# Nanobody substitutions against an actinomycete SCP domain protein

A phenylalanine on a β-strand is the most distinctive residue of this site on an SCP domain-containing protein from Actinomycetes. Around it lie further strand residues, loops and a helix bearing both charges.

Target sequence: MTTKVSTQSPPSTDEQIVEEVLAHINAARKAEGLAALQLDDDLSRASALHNKLMINGCGLSHQCSGEGDIGKRFSAQGVRWSSAGENIGFGSSGSSAAAMIKAANGLTDSMLAETPPNDGHRKNLLSKGFTRIGLSIVRDSKGVTWMTQDFVG

The binder is a 122-residue nanobody (VHH).

Starting sequence: QVQLVESGGGLVQAGGSLRLSCAASGLTGPINIMGWFRQAPGKEREFVAAIMRGGTTYYADSVKGRFTISRDNSKNTQYLQMNSLKPEDTAVYYCAAQEYDPEKELPLGLYWGQGTQVTVSS

A model of the two together, with the target as the first chain:
């Protein structure tokens, strides 16, 4: 009798960071009685493309030169959606996965702590209408970690 | 207790210039990023410019080529030179700074100034 051994390669550093950041967001949603958001790889690709533009000179903006608005960006990656949202942020961090996770989770906690009328990030994170999320967390060569959170329903 | 104090705002005609300053005090660690955000009435706060401790700068597309950010690390002060001002630049400008502890690899906090009004008349 032969048994099969299944082996998976360890997740990359990027995958580890996204998994931990997603878990943090979904823990906050669970605490509010909300369903977990499902990670969407196509939407994460849209997030990564936007991060790249922001890092390469656009700065912190929801629409950089050479791209469409969030709806067009998501559709360009093959994402079907009826509603859409985006949160973006940056902050300094060390280069380790743990440091980048802490920076990203700190940005998310600041968004969750928002109060009306300036609570747009919190509204996106805790929306009942969104079901899927794309994530990109990238540290640039200057020690700044950039995060894009993209939401669709 | 970190405090950020802006100065240099005011009223200026389109095409004119202003120079904003922001001084930080009460720091417990190095400031890695200093920057400016602005908020016009009825709009969300938007990014304007940022400068790293090492001198690297970031600018929003809407201000690139017109605004210049600089910093004097010995005074923990940053400056925003705003040239070729347009009515669209009218906003409250907020200084921001992020402390960082490189030994613990932790952000120590993001701090905001109280804001300074910039009004550009046509």
């Amino acid at each position: 009798m032969t048994t099969k051994v299944s082996t998976q390669s360890p997740p990359s550093t990027d995958e580890q960071i996204v998994e931990e950041v997603l878990a943090h967001i979904n823990a906050a949603r669970k605490a509010e009685g909300l369903a977990a958001l499902q990670l969407d790889d196509d939407l994460s690709r849209a997030s990564a493309l936007h991060n790249k533009l922001m890092i390469n000179g656009c700065g912190l903006s929801h629409q950089c030169s050479g791209e469409g608005d969030i709806g067009k960006r998501f559709s360009a990656q093959g994402v079907r959606w009826s509603s859409a949202g985006e949160n973006i942020g940056f902050g300094s961090s060390g280069s380790s996965a743990a440091a980048m996770i802490k920076a990203a989770n700190g940005l998310t906690d600041s968004m969750l702590a928002e109060t009306p009328p300036n609570d747009g990030h919190r509204k996106n994170l805790l929306s009942k209408g969104f079901t899927r999320i794309g994530l990109s967390i990238v540290r640039d060569s200057k020690g700044v970690t950039w995060m894009t959170q993209d939401f669709v329903g | 207790q970190v405090q950020l104090v802006e100065s240099g705002g005011g009223l200026v005609q389109a095409g004119g210039s202003l120079r904003l300053s922001c001084a930080a005090s009460g720091l417990t660690g190095p400031i890695n990023i200093m920057g400016w955000f602005r908020q016009a009435p009825g709009k969300e706060r938007e990014f304007v410019a940022a400068i790293m401790r090492g001198g690297t700068t970031y600018y929003a597309d809407s201000v690139k080529g017109r605004f210049t950010i600089s910093r004097d690390n010995s005074k923990n002060t940053q400056y925003l030179q705003m040239n070729s001002l347009k009515p669209e630049d009218t906003a409250v400008y907020y200084c921001a700074a992020q402390e960082y502890d490189p030994e613990k690899e932790l952000p120590l906090g993001l701090y905001w100034g109280q804001g300074t009004q910039v009004t550009v008349s046509s």

All structures and outcomes here come from computer prediction, so real binding may differ. Residues are numbered sequentially along each chain, without an antibody numbering scheme. Each variant is compared with the parent sequence, meaning the best design so far.

At the start, binder Ile33, Phe47 and Ala50 surround that phenylalanine, target Phe90. CDR2 lies against target Asp140, Lys142, Val144 and Trp146, while CDR3 reaches the helix carrying target Lys102.

## Tyr100Trp

Tyr100 in CDR3 rests on target Ser92 and hydrogen-bonds to the backbone of target Gly94. With tryptophan here, the nanobody is predicted to bind far better, and this becomes the parent sequence.

The new ring only grazes Ser92, so its own contacts don't explain the gain. Elsewhere, binder Tyr58 meets target Val144, binder Gln98 hydrogen-bonds to the backbone of target Phe90, and binder Glu105 forms a salt bridge with target Lys102. The larger ring may help indirectly by changing how the loops sit.

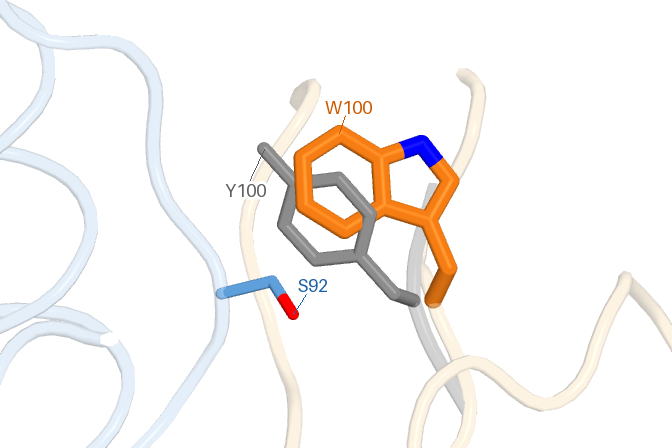
Tyr100Trp near target Ser92, with the old binder overlaid on the new pose, the old side chain gray, the new one orange and the target blue. Only one of the repeated predictions is pictured each time, with dashes for its possible hydrogen bonds; the text goes by what most predictions agree on, which may be fewer bonds.

## Gly109Ser

The backbone of CDR3 Gly109 hydrogen-bonds to target Ser110. The serine variant ranks worse and is dropped.

Ser109 finds no lasting partner. Binder Gln98 also loses its hydrogen bond, Glu105 its salt bridge, and Leu106 its contact with target Gly106. Glycine permits backbone angles that other residues resist, and the loop probably relies on that freedom.

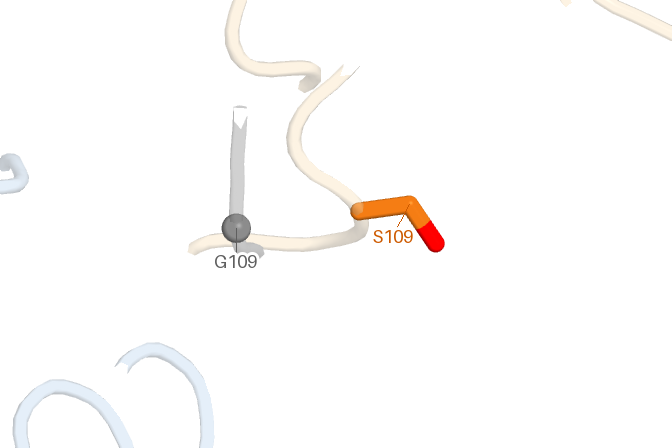
Gly109Ser, with the old binder overlaid on the new pose and no target residue near enough to draw.

## Tyr59Met, Gln98Met and Lys104Glu

Tyr59 in CDR2 skims target Gly57, Cys58 and Gly59. In CDR3, Gln98 bonds to the backbone of target Phe90, and Lys104 brushes target Lys102. Together the three substitutions rank far worse, so none is kept.

The prediction gives no reliable placement for this variant. Methionine cannot reproduce glutamine's hydrogen bond, but any of the three changes could be responsible.

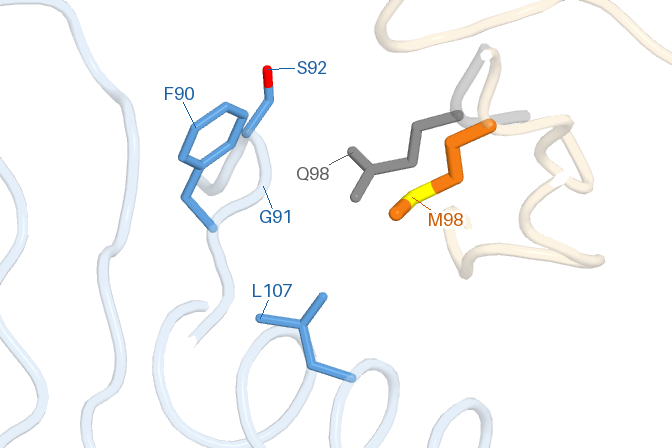
Gln98Met with target Phe90, Gly91, Ser92 and Leu107.

## Leu108Ile

Leu108 in CDR3 has only slight contact with target Leu107 and Ser110. Isoleucine is predicted to bind far worse, and leucine stays.

Again the binding arrangement is too uncertain to read. Isoleucine branches closer to the backbone than leucine does, which may disturb the loop's shape.

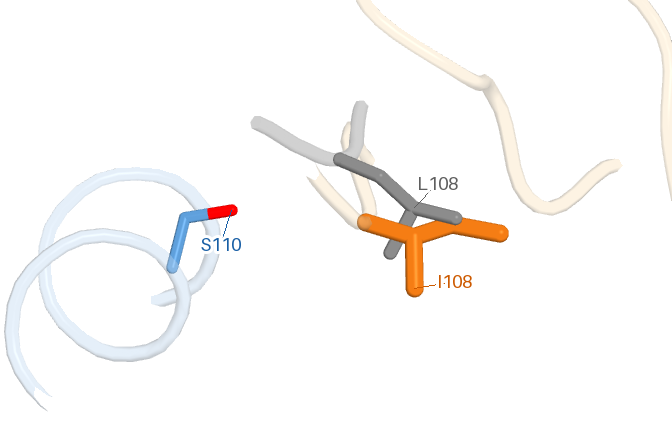
Leu108Ile beside target Ser110.

## Leu106Arg

Leu106 in CDR3 lies against Lys102 and Gly106 on the target helix. Arginine ranks far better and joins the parent sequence.

Its long aliphatic stem preserves both contacts, while its charged tip forms a salt bridge with target Asp109. That pairing may help in this background, although one comparison cannot show that the position requires a charge.

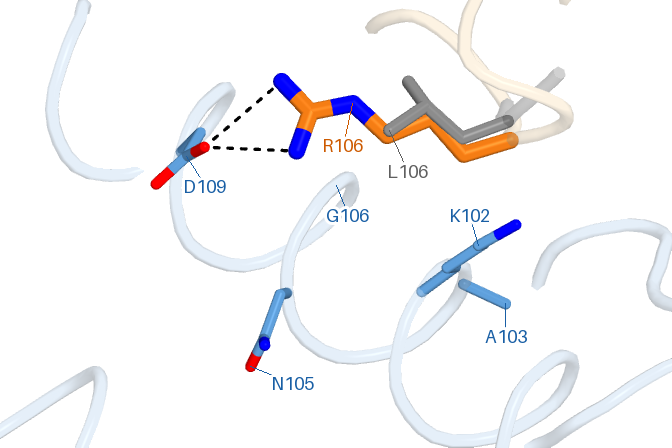
Leu106Arg with target Lys102, Ala103, Asn105, Gly106 and Asp109.

## Gln98Asn, Arg106Gln and Leu108Ser

All three sit in CDR3. Gln98 bonds to the backbone of target Phe90, Arg106 contacts target Lys102, Gly106 and Asp109, and Leu108 grazes target Ser110. The combination is predicted to bind far worse and is discarded.

The shorter Asn98 loses the hydrogen bond, Gln106 keeps the packing without the salt bridge, and Ser108 remains marginal. Binder Pro107 leaves target Leu107, although binder Asn32 gains a bond to target Ser92. The damage cannot be assigned to one substitution.

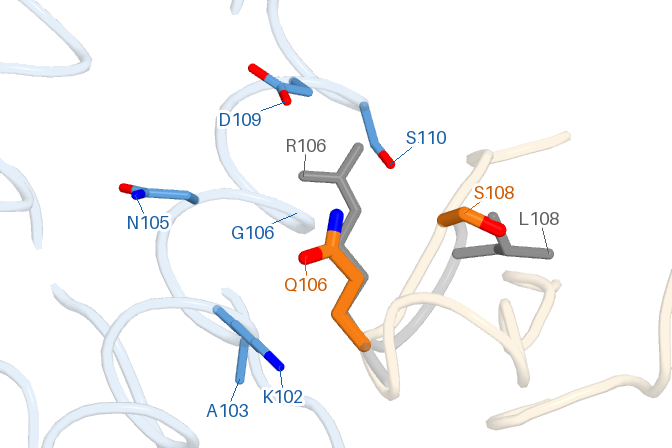
Arg106Gln and Leu108Ser along the target helix, including Lys102, Gly106, Asp109 and Ser110.

## Met52Phe

Met52 in CDR2 sits against target Val144. Phenylalanine ranks better and is carried forward.

The ring keeps that contact, and its rigid, flat surface may suit the hydrophobic patch better than a flexible methionine. Binder Asn32 gains a hydrogen bond to target Ser92, and the backbone of framework Phe47 gains one to target Ser61, while binder Ile33 loses touch with target Gly91.

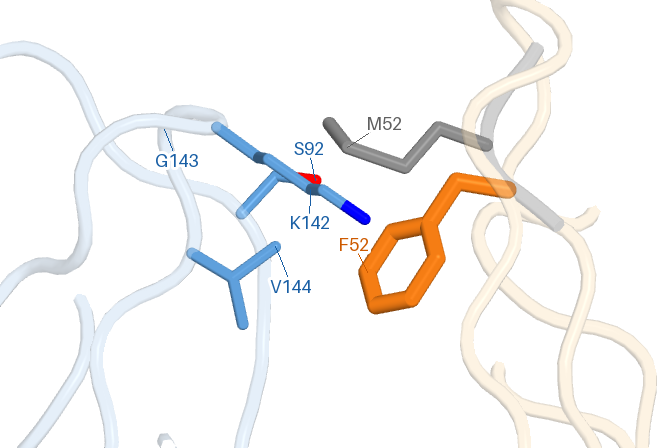
Met52Phe with target Ser92, Lys142, Gly143 and Val144.

## Lys104Leu

Lys104 in CDR3 is only just in reach of target Lys102. With leucine the ranking is essentially unchanged, and the parent sequence stands.

Leucine makes equally little contact, suggesting that this side chain contributes little to the interface.

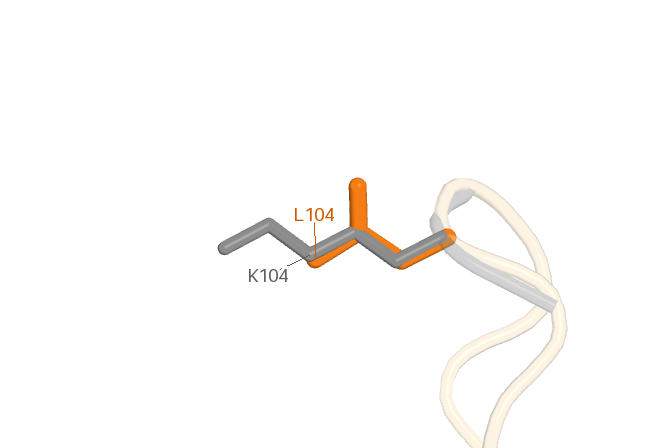
Lys104Leu, with no target residue close enough to show.

## Tyr58Phe

Tyr58 in CDR2 hydrogen-bonds to target Asp140 and nestles against it and target Lys142, Val144 and Trp146. Removing its hydroxyl gives a variant predicted to bind far worse, so tyrosine remains.

Phe58 still touches Trp146 but otherwise lies against target Ile55, Gly57 and Gly59. Binder Trp100 also loses its packing on target Ser92. The bond to Asp140 probably holds the ring in place and helps orient the nanobody.

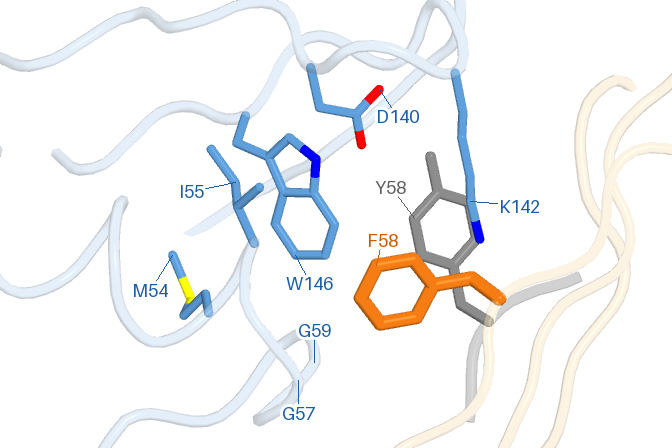
Tyr58Phe among target residues including Ile55, Gly57, Gly59, Asp140, Lys142 and Trp146.

## Asn32Leu

Asn32 in CDR1 hydrogen-bonds to target Ser92. Leucine ranks far worse and is not kept.

Though similar in size, its side chain cannot hydrogen-bond and hardly meets the serine. Binder Trp100 slips off Ser92 too. This spot appears to need a polar partner.

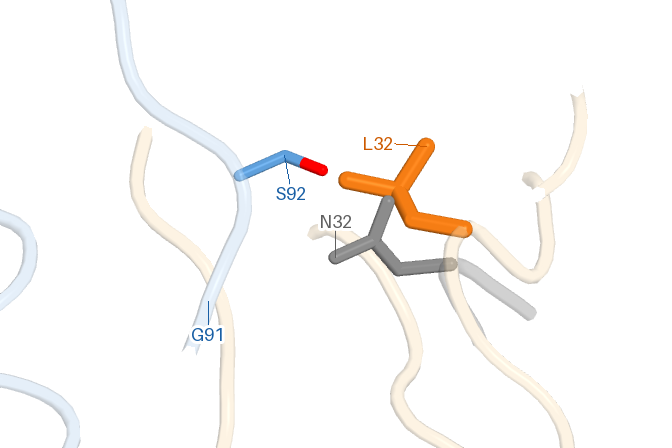
Asn32Leu beside target Gly91 and Ser92.

## Ile33Phe, Thr56Ile and Trp100Tyr

Ile33 in CDR1 contacts target Phe90, Thr56 in CDR2 contacts target Lys142, and Trp100 in CDR3 rests on target Ser92. This variant ranks level with the parent sequence and does not replace it.

Phe33 and Ile56 keep the same partners, while Tyr100 makes only glancing contact. Given tryptophan's earlier advantage, a loss at position 100 could be masking a gain from the other two, but all three could also be neutral here.

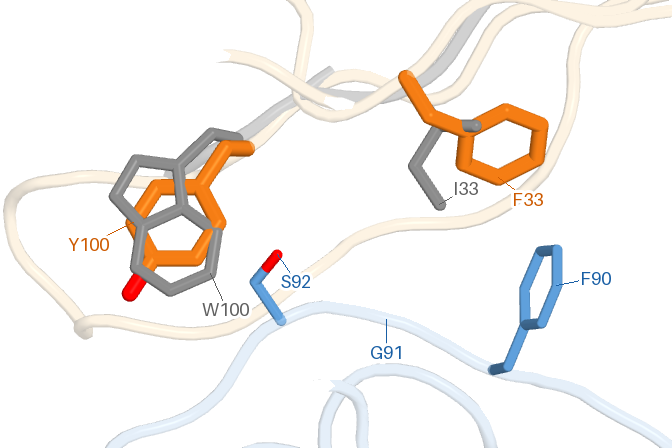
Ile33Phe and Trp100Tyr with target Phe90, Gly91 and Ser92.

## Thr56Lys

Thr56 in CDR2 leans on target Lys142. Lysine is predicted to bind worse, and the parent sequence keeps threonine.

Lys56 maintains the contact and even adds a hydrogen bond to the Lys142 backbone. Bringing two positive charges together may cost more than that bond returns.

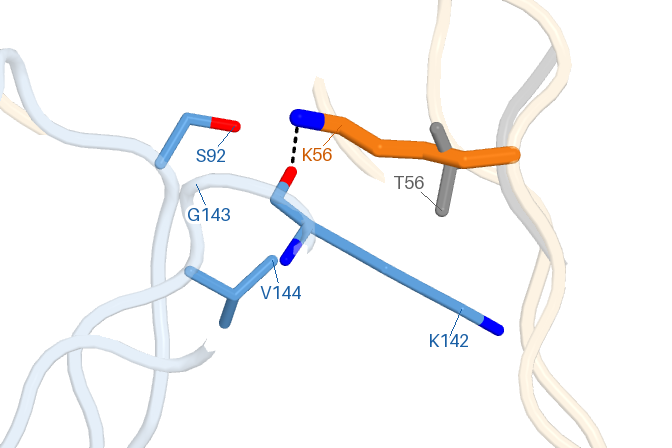
Thr56Lys with target Ser92, Lys142, Gly143 and Val144.

## Arg106Ala

Arg106 in CDR3 covers target Lys102 and Gly106 and pairs with target Asp109. Alanine ranks worse and is set aside.

Its methyl group scarcely reaches target Lys102, Ala103 and Gly106. Packing and salt bridge disappear together, so this variant alone cannot say which matters.

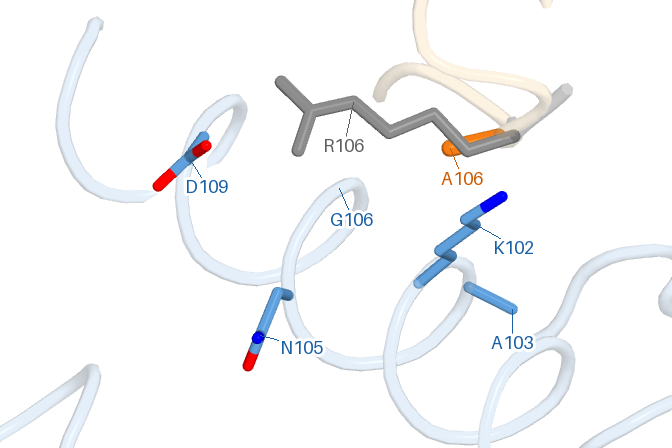
Arg106Ala with target Lys102, Ala103, Asn105, Gly106 and Asp109.

## Asn32Asp, Ile33Phe and Thr56Ile

In CDR1, Asn32 bonds to target Ser92 and Ile33 touches target Phe90, while Thr56 in CDR2 meets target Lys142. The variant is predicted to bind better, and all three substitutions enter the parent sequence.

Asp32 hydrogen-bonds to both the side chain and the backbone of Ser92, as suits a carboxylate with two accepting oxygens. Phe33 sets an aromatic ring against Phe90, and Ile56 offers Lys142 an uncharged surface. Each is plausible as a contributor, but none is tested alone.

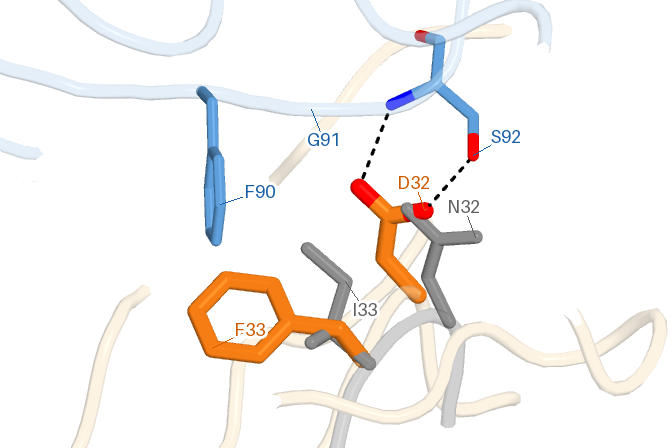
Asn32Asp and Ile33Phe with target Phe90, Gly91 and Ser92.

## Arg106Gln

Arg106, still against target Lys102 and Gly106 and paired with target Asp109, now becomes glutamine with no other change. The ranking hardly moves, and arginine is retained.

Gln106 keeps both packing contacts without the salt bridge. Set beside the alanine result, this suggests that covering the helix matters more than charge in this parent sequence.

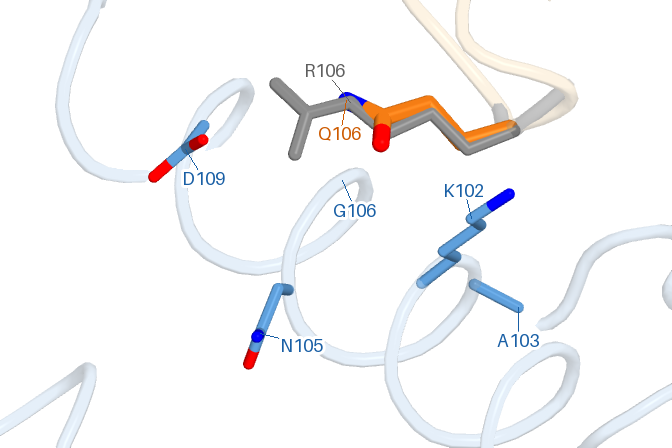
Arg106Gln with target Lys102, Ala103, Asn105, Gly106 and Asp109.

## Arg106Leu

This substitution restores the original leucine where Arg106 meets target Lys102, Gly106 and Asp109. It is predicted to bind about as well as the parent sequence, which stays unchanged.

Leu106 still covers Lys102 and Gly106. Binder Glu105 loses its salt bridge to Lys102, while the backbone of binder Lys104 gains a hydrogen bond to it. Arginine's large earlier advantage is absent, perhaps because the intervening CDR1 and CDR2 substitutions leave the interface less dependent on it.

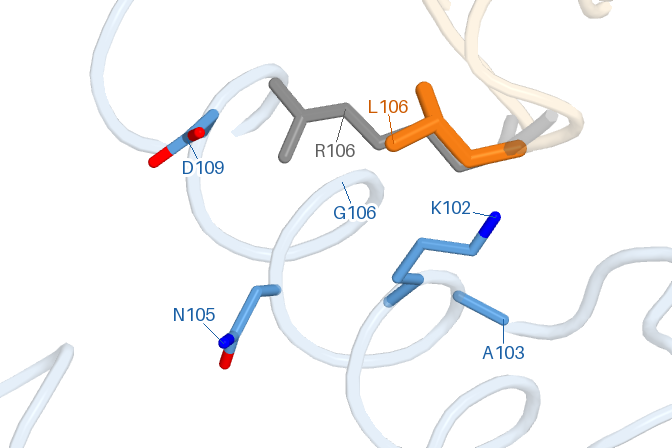
Arg106Leu with target Lys102, Ala103, Asn105, Gly106 and Asp109.

## The resulting design

The best design overall carries Asn32Asp, Ile33Phe, Met52Phe, Thr56Ile, Tyr100Trp and Leu106Arg. It is predicted to bind far better than the starting nanobody, with a confidently modelled interface.

Final sequence: QVQLVESGGGLVQAGGSLRLSCAASGLTGPIDFMGWFRQAPGKEREFVAAIFRGGITYYADSVKGRFTISRDNSKNTQYLQMNSLKPEDTAVYYCAAQEWDPEKERPLGLYWGQGTQVTVSS

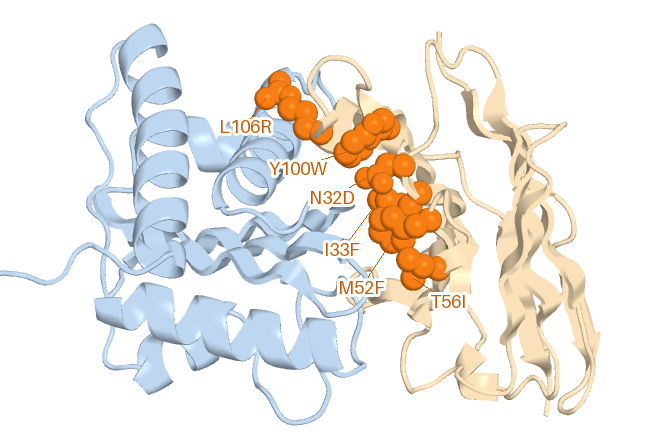
The whole final complex, with the target pale blue, the binder pale orange and side chains that differ from the start as orange spheres.

## What this target wants from a binder

The predictions favor aromatic packing around target Phe90, supplied by binder Phe33, Phe47 and Phe52, with Phe52 also covering target Val144. Polar anchors flank this patch: binder Tyr58 bonds to target Asp140, Asp32 or Asn32 to target Ser92, and Gln98 to the Phe90 backbone, though Gln98 is never changed alone. Tryptophan is preferred at binder position 100, beside Ser92.

Against the target helix, binder position 106 needs enough length to cover Lys102 and Gly106. Arginine adds a salt bridge to Asp109, but glutamine and leucine rank similarly in the final background. Binder position 104 accepts lysine or leucine.

The predictions argue against removing the Tyr58 hydroxyl, making position 32 hydrophobic, shrinking position 106 to alanine, or placing a lysine at position 56 next to target Lys142. They also favor leaving binder Leu108 and Gly109 alone, since even small changes there rank worse, probably by reshaping CDR3.